The target was the polymerase nucleotidyl transferase domain-containing protein from Bacteroidota.

Target sequence: MRNLIIFDLDKTCLMTNDNSNTFSIIREIVSRILPNSKILLFGSRARKDYSDDSDYDFLIITRETIDIRKKRTLKSVLRKELAQLKIPADILIQSEEEIISKKEITGHILRHVLREGVAL

Starting minibinder: QSERERRRRLVRILREVAREMGLEERFEELARAFMEETGAPEGDPPASEAEAREEAEYFAEFLRRNAQ

Predicted structure:
Amino acid sequence: MRNLIIFDLDKTCLMTNDNSNTFSIIREIVSRILPNSKILLFGSRARKDYSDDSDYDFLIITRETIDIRKKRTLKSVLRKELAQLKIPADILIQSEEEIISKKEITGHILRHVLREGVAL
Amino acid sequence: QSERERRRRLVRILREVAREMGLEERFEELARAFMEETGAPEGDPPASEAEAREEAEYFAEFLRRNAQ
Repeated sequence: MRNLIIFDLDKTCLMTNDNSNTFSIIREIVSRILPNSKILLFGSRARKDYSDDSDYDFLIITRETIDIRKKRTLKSVLRKELAQLKIPADILIQSEEEIISKKEITGHILRHVLREGVAL
Repeated sequence: QSERERRRRLVRILREVAREMGLEERFEELARAFMEETGAPEGDPPASEAEAREEAEYFAEFLRRNAQ
């Protein structure tokens, strides 16, 4: 009986658990391109007030500060790979140092991201 | 949103930054110099306002170094 219940829940979870699979895909791609980084989901998907067509908004937190040219390249690579898997994404990349310096600035988007962000 | 619309949004935000720093009259010169220094013309424009605002922080730092 226990095994039948678990088997049924597993099938149901697989059919209804699309967001969990999506987060696993995001983690895998990001960890390959930006190893040793952390990911915070924010925006409508984190607040759970999204439509199926809503973008995924996430902040990638890196240990070292990355120059603007490399950030643009990394975002382009990440967005292209995720788009091929039907995951439309808006991507911010900030180092731990950048976050520390900016999180206390009134009105800065990082305050919203850090308040509502969900670790993937 | 088209690439053209996303690029117009970026330009608008960068102009805001220049205006807040009292440099709007020099915006075209300074934005061009920024784009050349950082290679922006060859990249995809930011996908969202949040990404454009992130980029604009680099422009503000560029202005502090190069226009004052």

All structures and effects on binding were computed, and none was tested by experiment.

Introducing Glu54Trp, Glu55Tyr and Tyr58Glu into the starting binder, the first template, was predicted to lower binding sharply. In the binder's third helix, Glu54 and Glu55 had formed salt bridges with target Lys75 and Arg72, respectively, while Tyr58 lay against target Ile68 and Lys71. The mutant had no reliable bound pose. Aromatic rings cannot supply the lost negative charges, and glutamate lacks tyrosine's broad packing surface, so any of the replacements could have contributed.

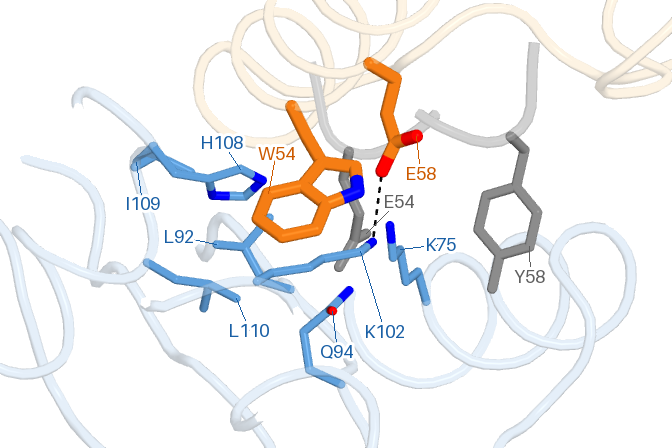
Glu54Trp and Tyr58Glu near target Lys75, Leu92 and Gln94, with old side chains in gray, new ones in orange and target residues in blue. Throughout, dashed lines are the polar contacts of just the one model drawn; only those that persist from model to model count as bonds in the text.

With Glu37Gln, Glu51Met, Glu54Tyr and Glu57Asp, the binder was expected to bind much less readily. Glu51 had paired with target Arg79, and Glu51 and Glu54 had hydrogen-bonded to the target's strand backbone at Ile91 and Ile93, respectively. Glu57 had reached target Lys102 and His108, whereas Glu37 only grazed target Arg69. The mutant could not be placed with confidence, plausibly because the third helix lost both charge and reach. The template stayed unchanged.

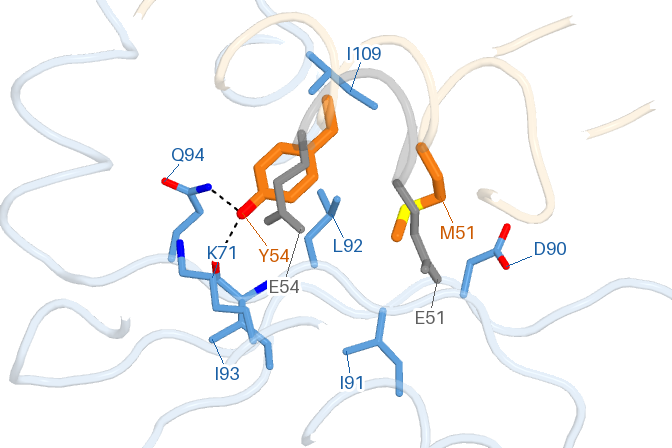
Glu54Tyr and Glu51Met beside target Lys71 and the stretch from Asp90 to Gln94.

Against the target, the Met35Leu form was modeled as roughly on a par with the template. Neither side chain at this second-helix position made lasting contact with the target, consistent with a conservative hydrophobic exchange being tolerated. Binder Thr38 gained a backbone hydrogen bond to target Arg69 without a clear benefit, and the template was retained.

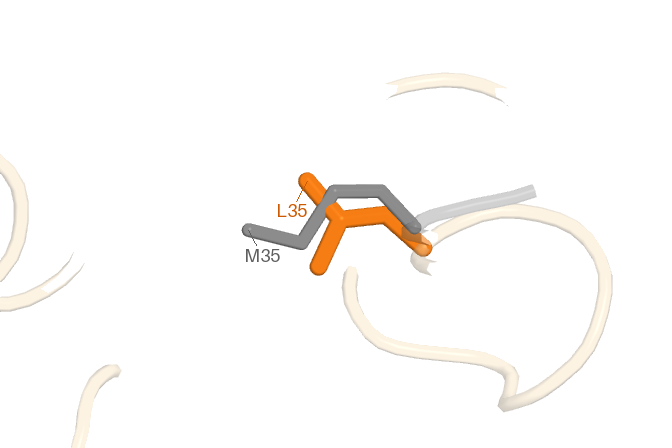
Met35Leu, with no target residue close enough to draw.

For Glu36Gly, the prediction was far worse binding. Glu36, in the binder's second helix, had only brushed target Arg69, yet the mutant had no dependable pose. So marginal a contact hardly explained the result. Glycine may have loosened the helix just ahead of Thr38, which bound target Ile68 and Arg72.

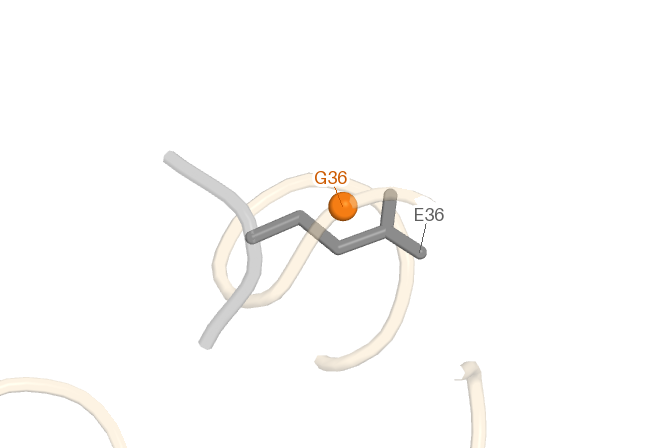
Glu36Gly laid onto the earlier design's pose, with no target residue near enough to show.

Versus the template, Arg7Leu was predicted to bind better, and it became the new template. Position 7, in the binder's first helix, had no persistent target contact before or after, so the contacts did not explain the gain. Removing a positive charge may have suited a target surface rich in lysine and arginine, or leucine may have steadied the binder's fold.

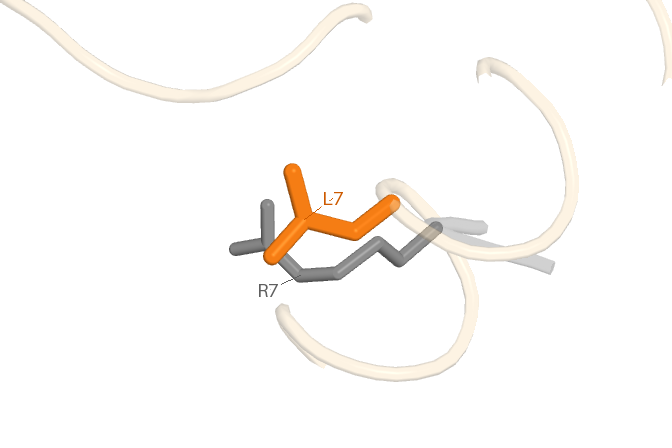
Arg7Leu, with no target residue within drawing range.

The mutant carrying Glu54Ala, Glu55Gln and Glu57Gln was classed as strongly affinity-reducing in the prediction. Alanine could offer neither Glu54's salt bridge to target Lys75 nor its hydrogen bonds to target Ile93 and Gln94. Glutamine might have preserved Glu57's hydrogen bond to target His108, but not Glu55's ionic pairing with target Arg72. No credible pose emerged. Since none of the new side chains was bulky, lost charge and hydrogen bonding seemed a likelier cause than crowding.

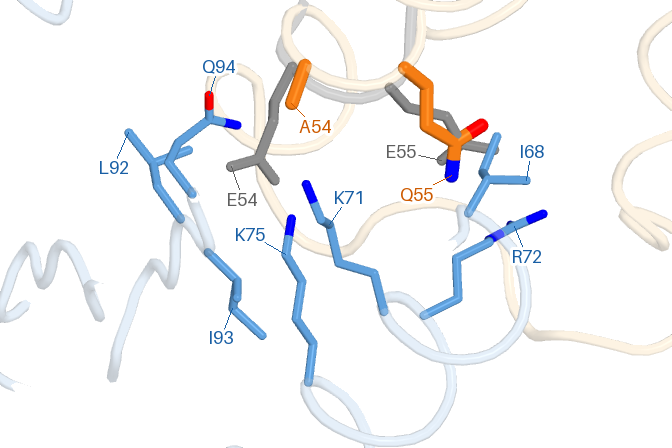
Glu54Ala and Glu55Gln laid onto the earlier design's pose, near target Ile68, Arg72, Lys75 and Gln94.

Introducing Asp44Met, Ser48Phe, Glu51Ile and Tyr58Trp was expected to weaken binding greatly. In the loop before the binder's third helix, Asp44 had hydrogen-bonded to target Ser76 and Ser48 had rested on target Asp90. Glu51 had bridged to target Arg79, and Tyr58 had hydrogen-bonded to target Lys71. The mutant's placement was uncertain. Larger or more hydrophobic side chains probably suited these polar partners poorly, even though isoleucine removed the like-charge encounter between Glu51 and target Asp90.

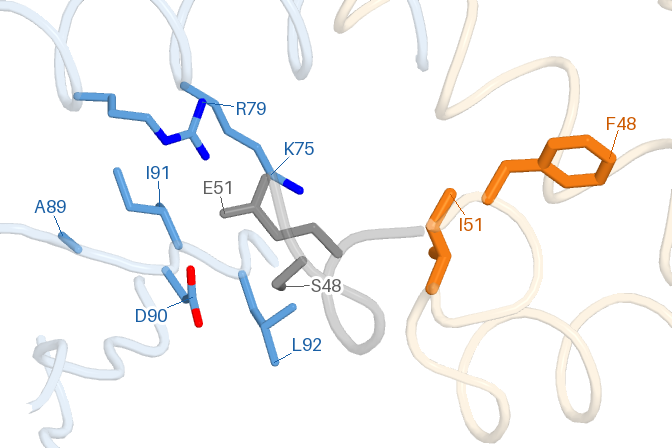
Glu51Ile and Ser48Phe laid onto the earlier design's pose, beside target Lys75, Arg79, Asp90 and Ile91.

With Pro41Leu, the binder was predicted to bind less readily, and the template was kept. Pro41, in the same binder loop, had packed against target Arg72, whereas leucine made no stable target contact. The lost packing, or the loss of proline's restraint on the backbone, may have been costly in this version of the loop.

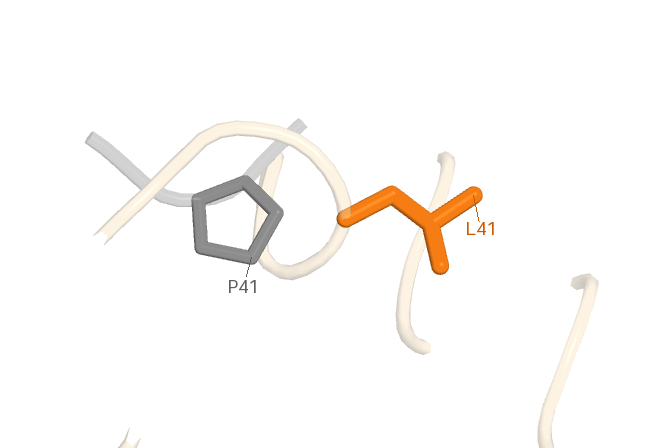
Pro41Leu, with the old binder laid onto the new pose and no target residue close enough to draw.

The form combining Arg8Glu, Met35Leu, Pro41Leu and Gly43Ser outperformed the template in the prediction and took its place. Leu41 again gave up the contact with target Arg72, but Ser43 now packed against that arginine, which glycine had only skimmed. Binder Thr38 regained hydrogen bonds to target Arg72, and Glu37 gained a backbone hydrogen bond to target Arg69. Positions 8 and 35 made no lasting target contact.

Since Met35Leu alone had been neutral and Pro41Leu alone unfavorable, Ser43 may have compensated within the loop, or Glu8 may have helped by making the binder more negative. Neither was tried separately.

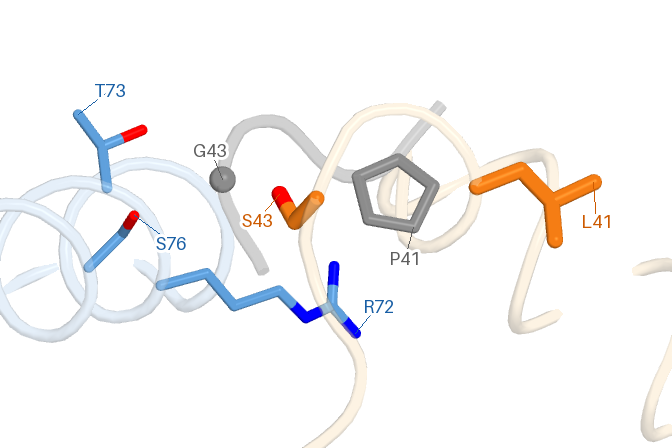
Gly43Ser and Pro41Leu near target Arg72, Thr73 and Ser76.

For Gly39Arg, Ala50Tyr, Glu51Ser and Glu57Arg, the computed outlook was much poorer binding. Glu51 had formed salt bridges with target Lys75 and Arg79, and Glu57 with target Lys102. Gly39 had sat at the fringe of target Arg69 and Arg72, and Ala50 at the fringe of target Leu92 and Ile109. No trustworthy pose remained. The new arginines probably faced repulsion from basic neighbors, serine could not replace the salt bridges, and tyrosine may have been too large.

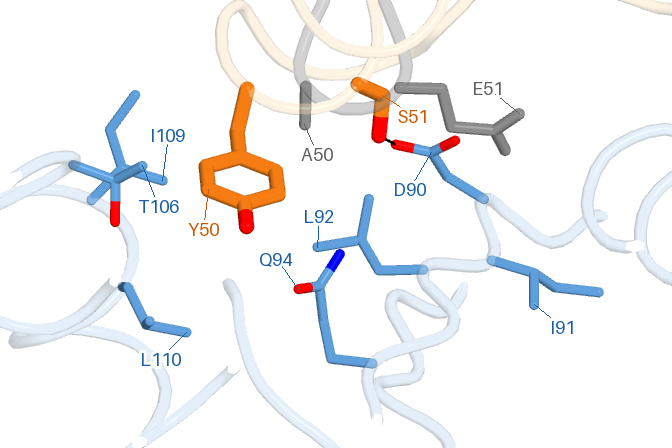
Glu51Ser and Ala50Tyr near target Asp90, Ile91, Leu92 and Ile109.

Versus the template, Glu3Arg was modeled as binding worse and was not carried forward. Neither residue at this first-helix position engaged the target steadily, so direct contacts gave no explanation. The shift toward positive charge ran opposite to Arg7Leu and Arg8Glu, hinting that the binder's overall charge mattered.

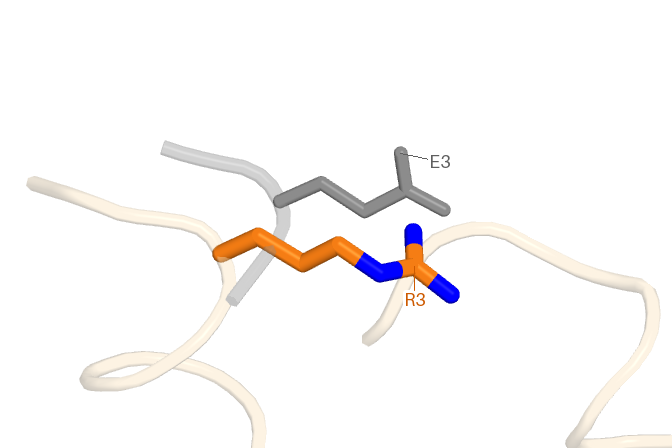
Glu3Arg, with no target residue near enough to appear.

The Val17Ile, Thr38Ser and Asp44Pro mutant was predicted to be strongly affinity-reducing. Thr38, in the binder's second helix, had packed on target Ile68 and hydrogen-bonded to target Arg72. Asp44 only lightly touched target Ser76 in this template, and Val17 had no regular target contact. The mutant lacked a convincing pose. Serine kept the hydroxyl but lost a methyl group that may have served the packing, while proline could have distorted the loop.

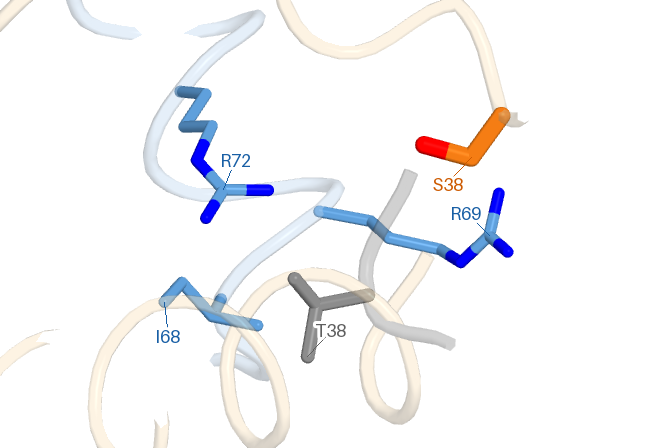
Thr38Ser laid onto the earlier design's pose, beside target Ile68, Arg69 and Arg72.

Introducing Glu37Tyr, Ala50Tyr and Tyr58Arg was predicted to reduce binding severely. Tyr58 had packed against target Ile68 and Lys71 and hydrogen-bonded to that lysine. Glu37 had made a backbone hydrogen bond to target Arg69, and Ala50 had only just reached target Leu92 and Ile109. The bound arrangement could not be modeled reliably. Exchanging a neutral ring for a positive charge beside the lysine was a plausible cause, although the added tyrosines could also have interfered.

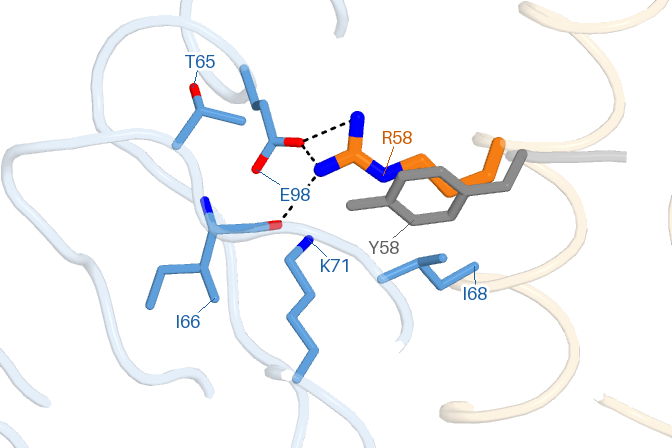
Tyr58Arg among target Ile66, Ile68, Lys71 and Glu98.

With Ile13Val, Glu25Pro and Ala31Gly, the binder was expected to bind more readily, and this mutant became the template. The positions lay in the binder's first helix, the following loop and the second helix, and none held a target contact before or after. Smaller side chains and a stiffer loop may have adjusted how the helices sat together, but the contacts did not account for the gain. The mutant also lost a negative charge, so overall charge could not explain every outcome.

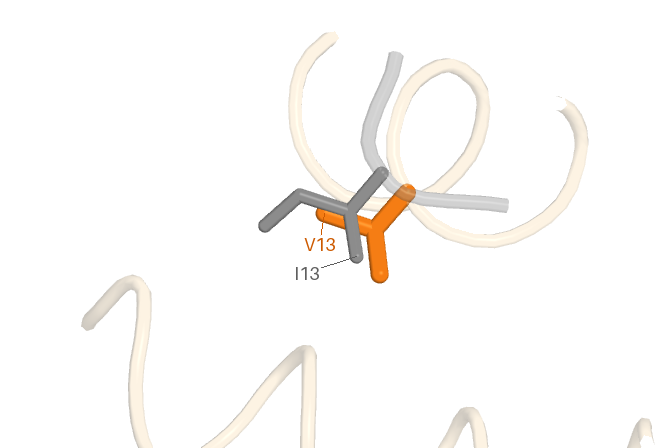
Ile13Val, with no target residue close enough to be shown.

Against the target, the form with Thr38Glu, Ser43Asn, Glu54Asn and Glu57Asp fell far below the template in predicted binding. Thr38 and Ser43 had both contacted target Arg72. Glu54 had formed salt bridges with target Lys71 and Lys75, and Glu57 with target Lys102. No pose was well supported. Asparagine at position 54 was both neutral and shorter, aspartate at 57 may have fallen short of its partners, and glutamate at 38 may have packed poorly against target Ile68.

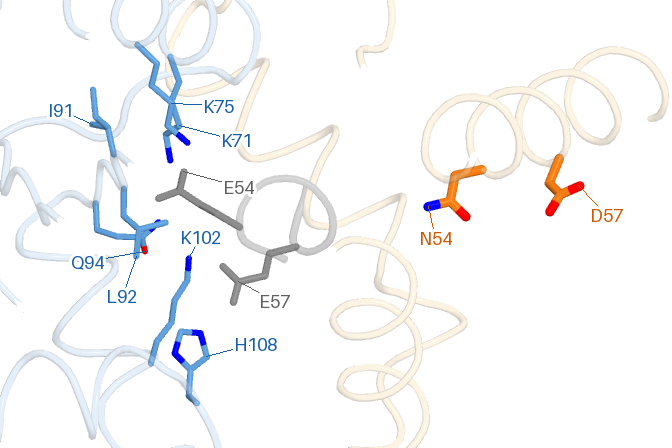
Glu54Asn and Glu57Asp laid onto the earlier design's pose, near target Lys71, Lys75, Lys102 and His108.

For Asp44Tyr, Ala50Ile, Glu54Val and Tyr58Phe, the estimate was far weaker binding. Tyr58 had hydrogen-bonded to target Lys71 and the backbone of target Ile66, and phenylalanine kept the ring without the hydroxyl. Valine had no counterpart to Glu54's polar contacts, and the other replacements added bulk where Asp44 had bonded to target Ser76 and Ala50 had approached target Leu92. The absence of a reliable pose suggested that extra hydrophobic surface could not substitute for the polar network.

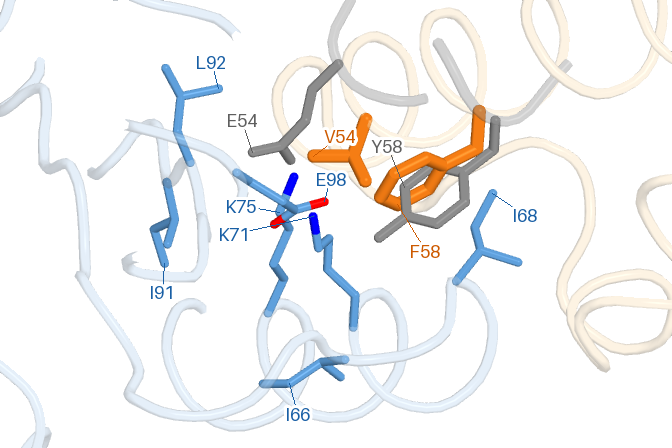
Tyr58Phe and Glu54Val laid onto the earlier design's pose, near target Ile66, Ile68, Lys71, Lys75 and Leu92.

Versus the template, the mutant with Ser43Pro, Ala47Ser, Glu51Asp and Glu55Gln was predicted to bind far worse. Ser43 and Glu55 had both lain against target Arg72, Glu55 with a salt bridge, and Ala47 had packed on target Arg79. Glu51 had linked target Lys75, Arg79 and the Ile91 backbone. The mutant's pose was unresolved. Aspartate kept the charge but may have been too short to span those partners, while the contacts around target Arg72 may have suffered as well.

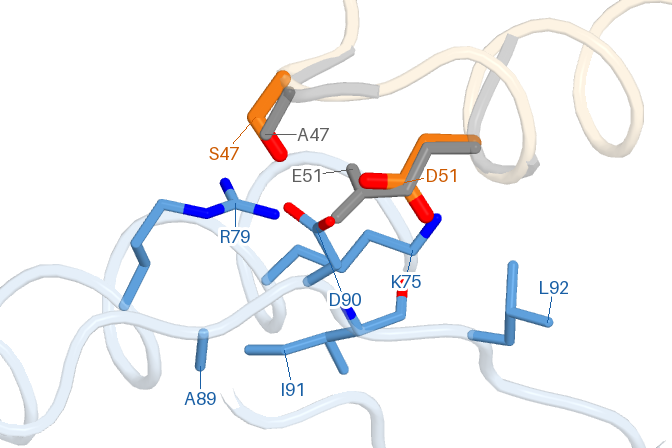
Glu51Asp and Ala47Ser laid onto the earlier design's pose, beside target Lys75, Arg79, Asp90 and Ile91.

The mutant with Glu37Gln, Ser43Arg and Glu54Pro was classed as greatly reducing predicted affinity. Proline removed the carboxylate that had engaged target Lys71, Lys75, Ile93 and Gln94, and probably disrupted the binder's third helix. Arg43 put a positive charge where serine had met target Arg72, whereas Glu37's backbone hydrogen bond to target Arg69 need not have depended on its side chain. No secure pose was obtained, and the template stood.

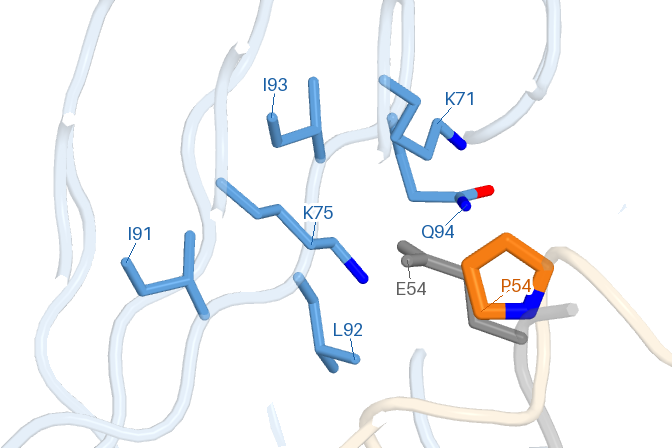
Glu54Pro laid onto the earlier design's pose, near target Lys71, Lys75, Leu92, Ile93 and Gln94.

The best design overall carried Arg7Leu, Arg8Glu, Ile13Val, Glu25Pro, Ala31Gly, Met35Leu, Pro41Leu and Gly43Ser. It had a confidently modeled interface and was predicted to bind far better than the starting binder, although Ser43 was the only new residue in steady contact with the target.

Final sequence: QSERERLERLVRVLREVAREMGLEPRFEELGRAFLEETGALESDPPASEAEAREEAEYFAEFLRRNAQ

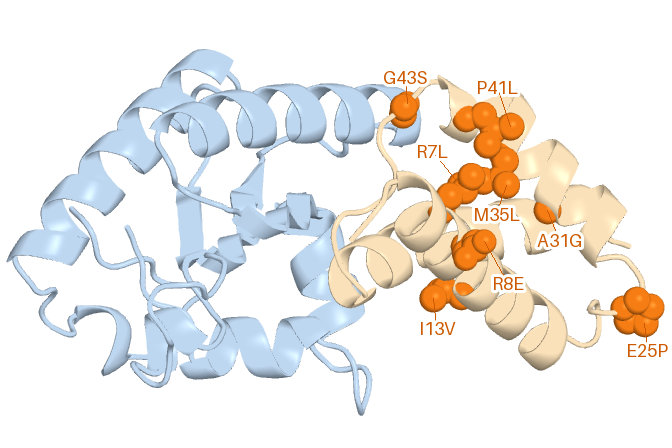
The final complex, with the target in pale blue, the binder in pale orange and side chains that differ from the start as orange spheres.

The predictions favored a binder that met this largely basic site with long acidic side chains from its third helix. Glu51 served target Lys75, Arg79 and the Ile91 backbone, and Glu54 served target Lys71, Lys75, Gln94 and the Ile93 backbone. Glu55 paired with target Arg72, and Glu57 with target Lys102 and His108. Tyr58 supplied packing on target Ile68 together with hydrogen bonding. The second helix and following loop added compact residues: Thr38 against target Ile68 and Arg72, and Ser43, Asp44, Ala47 and Ser48 against target Arg72, Ser76, Arg79 and Asp90, respectively.

The predictions disfavored mutants that neutralized or shortened those glutamates, replaced Tyr58 or Thr38, or brought arginine or extra bulk to the interface. Those replacements always came in groups, so their individual costs remained uncertain. Glu36Gly, Glu3Arg and Pro41Leu were each unfavorable alone, although Leu41 was tolerated in a combination that included Ser43. The predicted gains came from keeping the third helix's contacts intact while changing the scaffold and loop around them.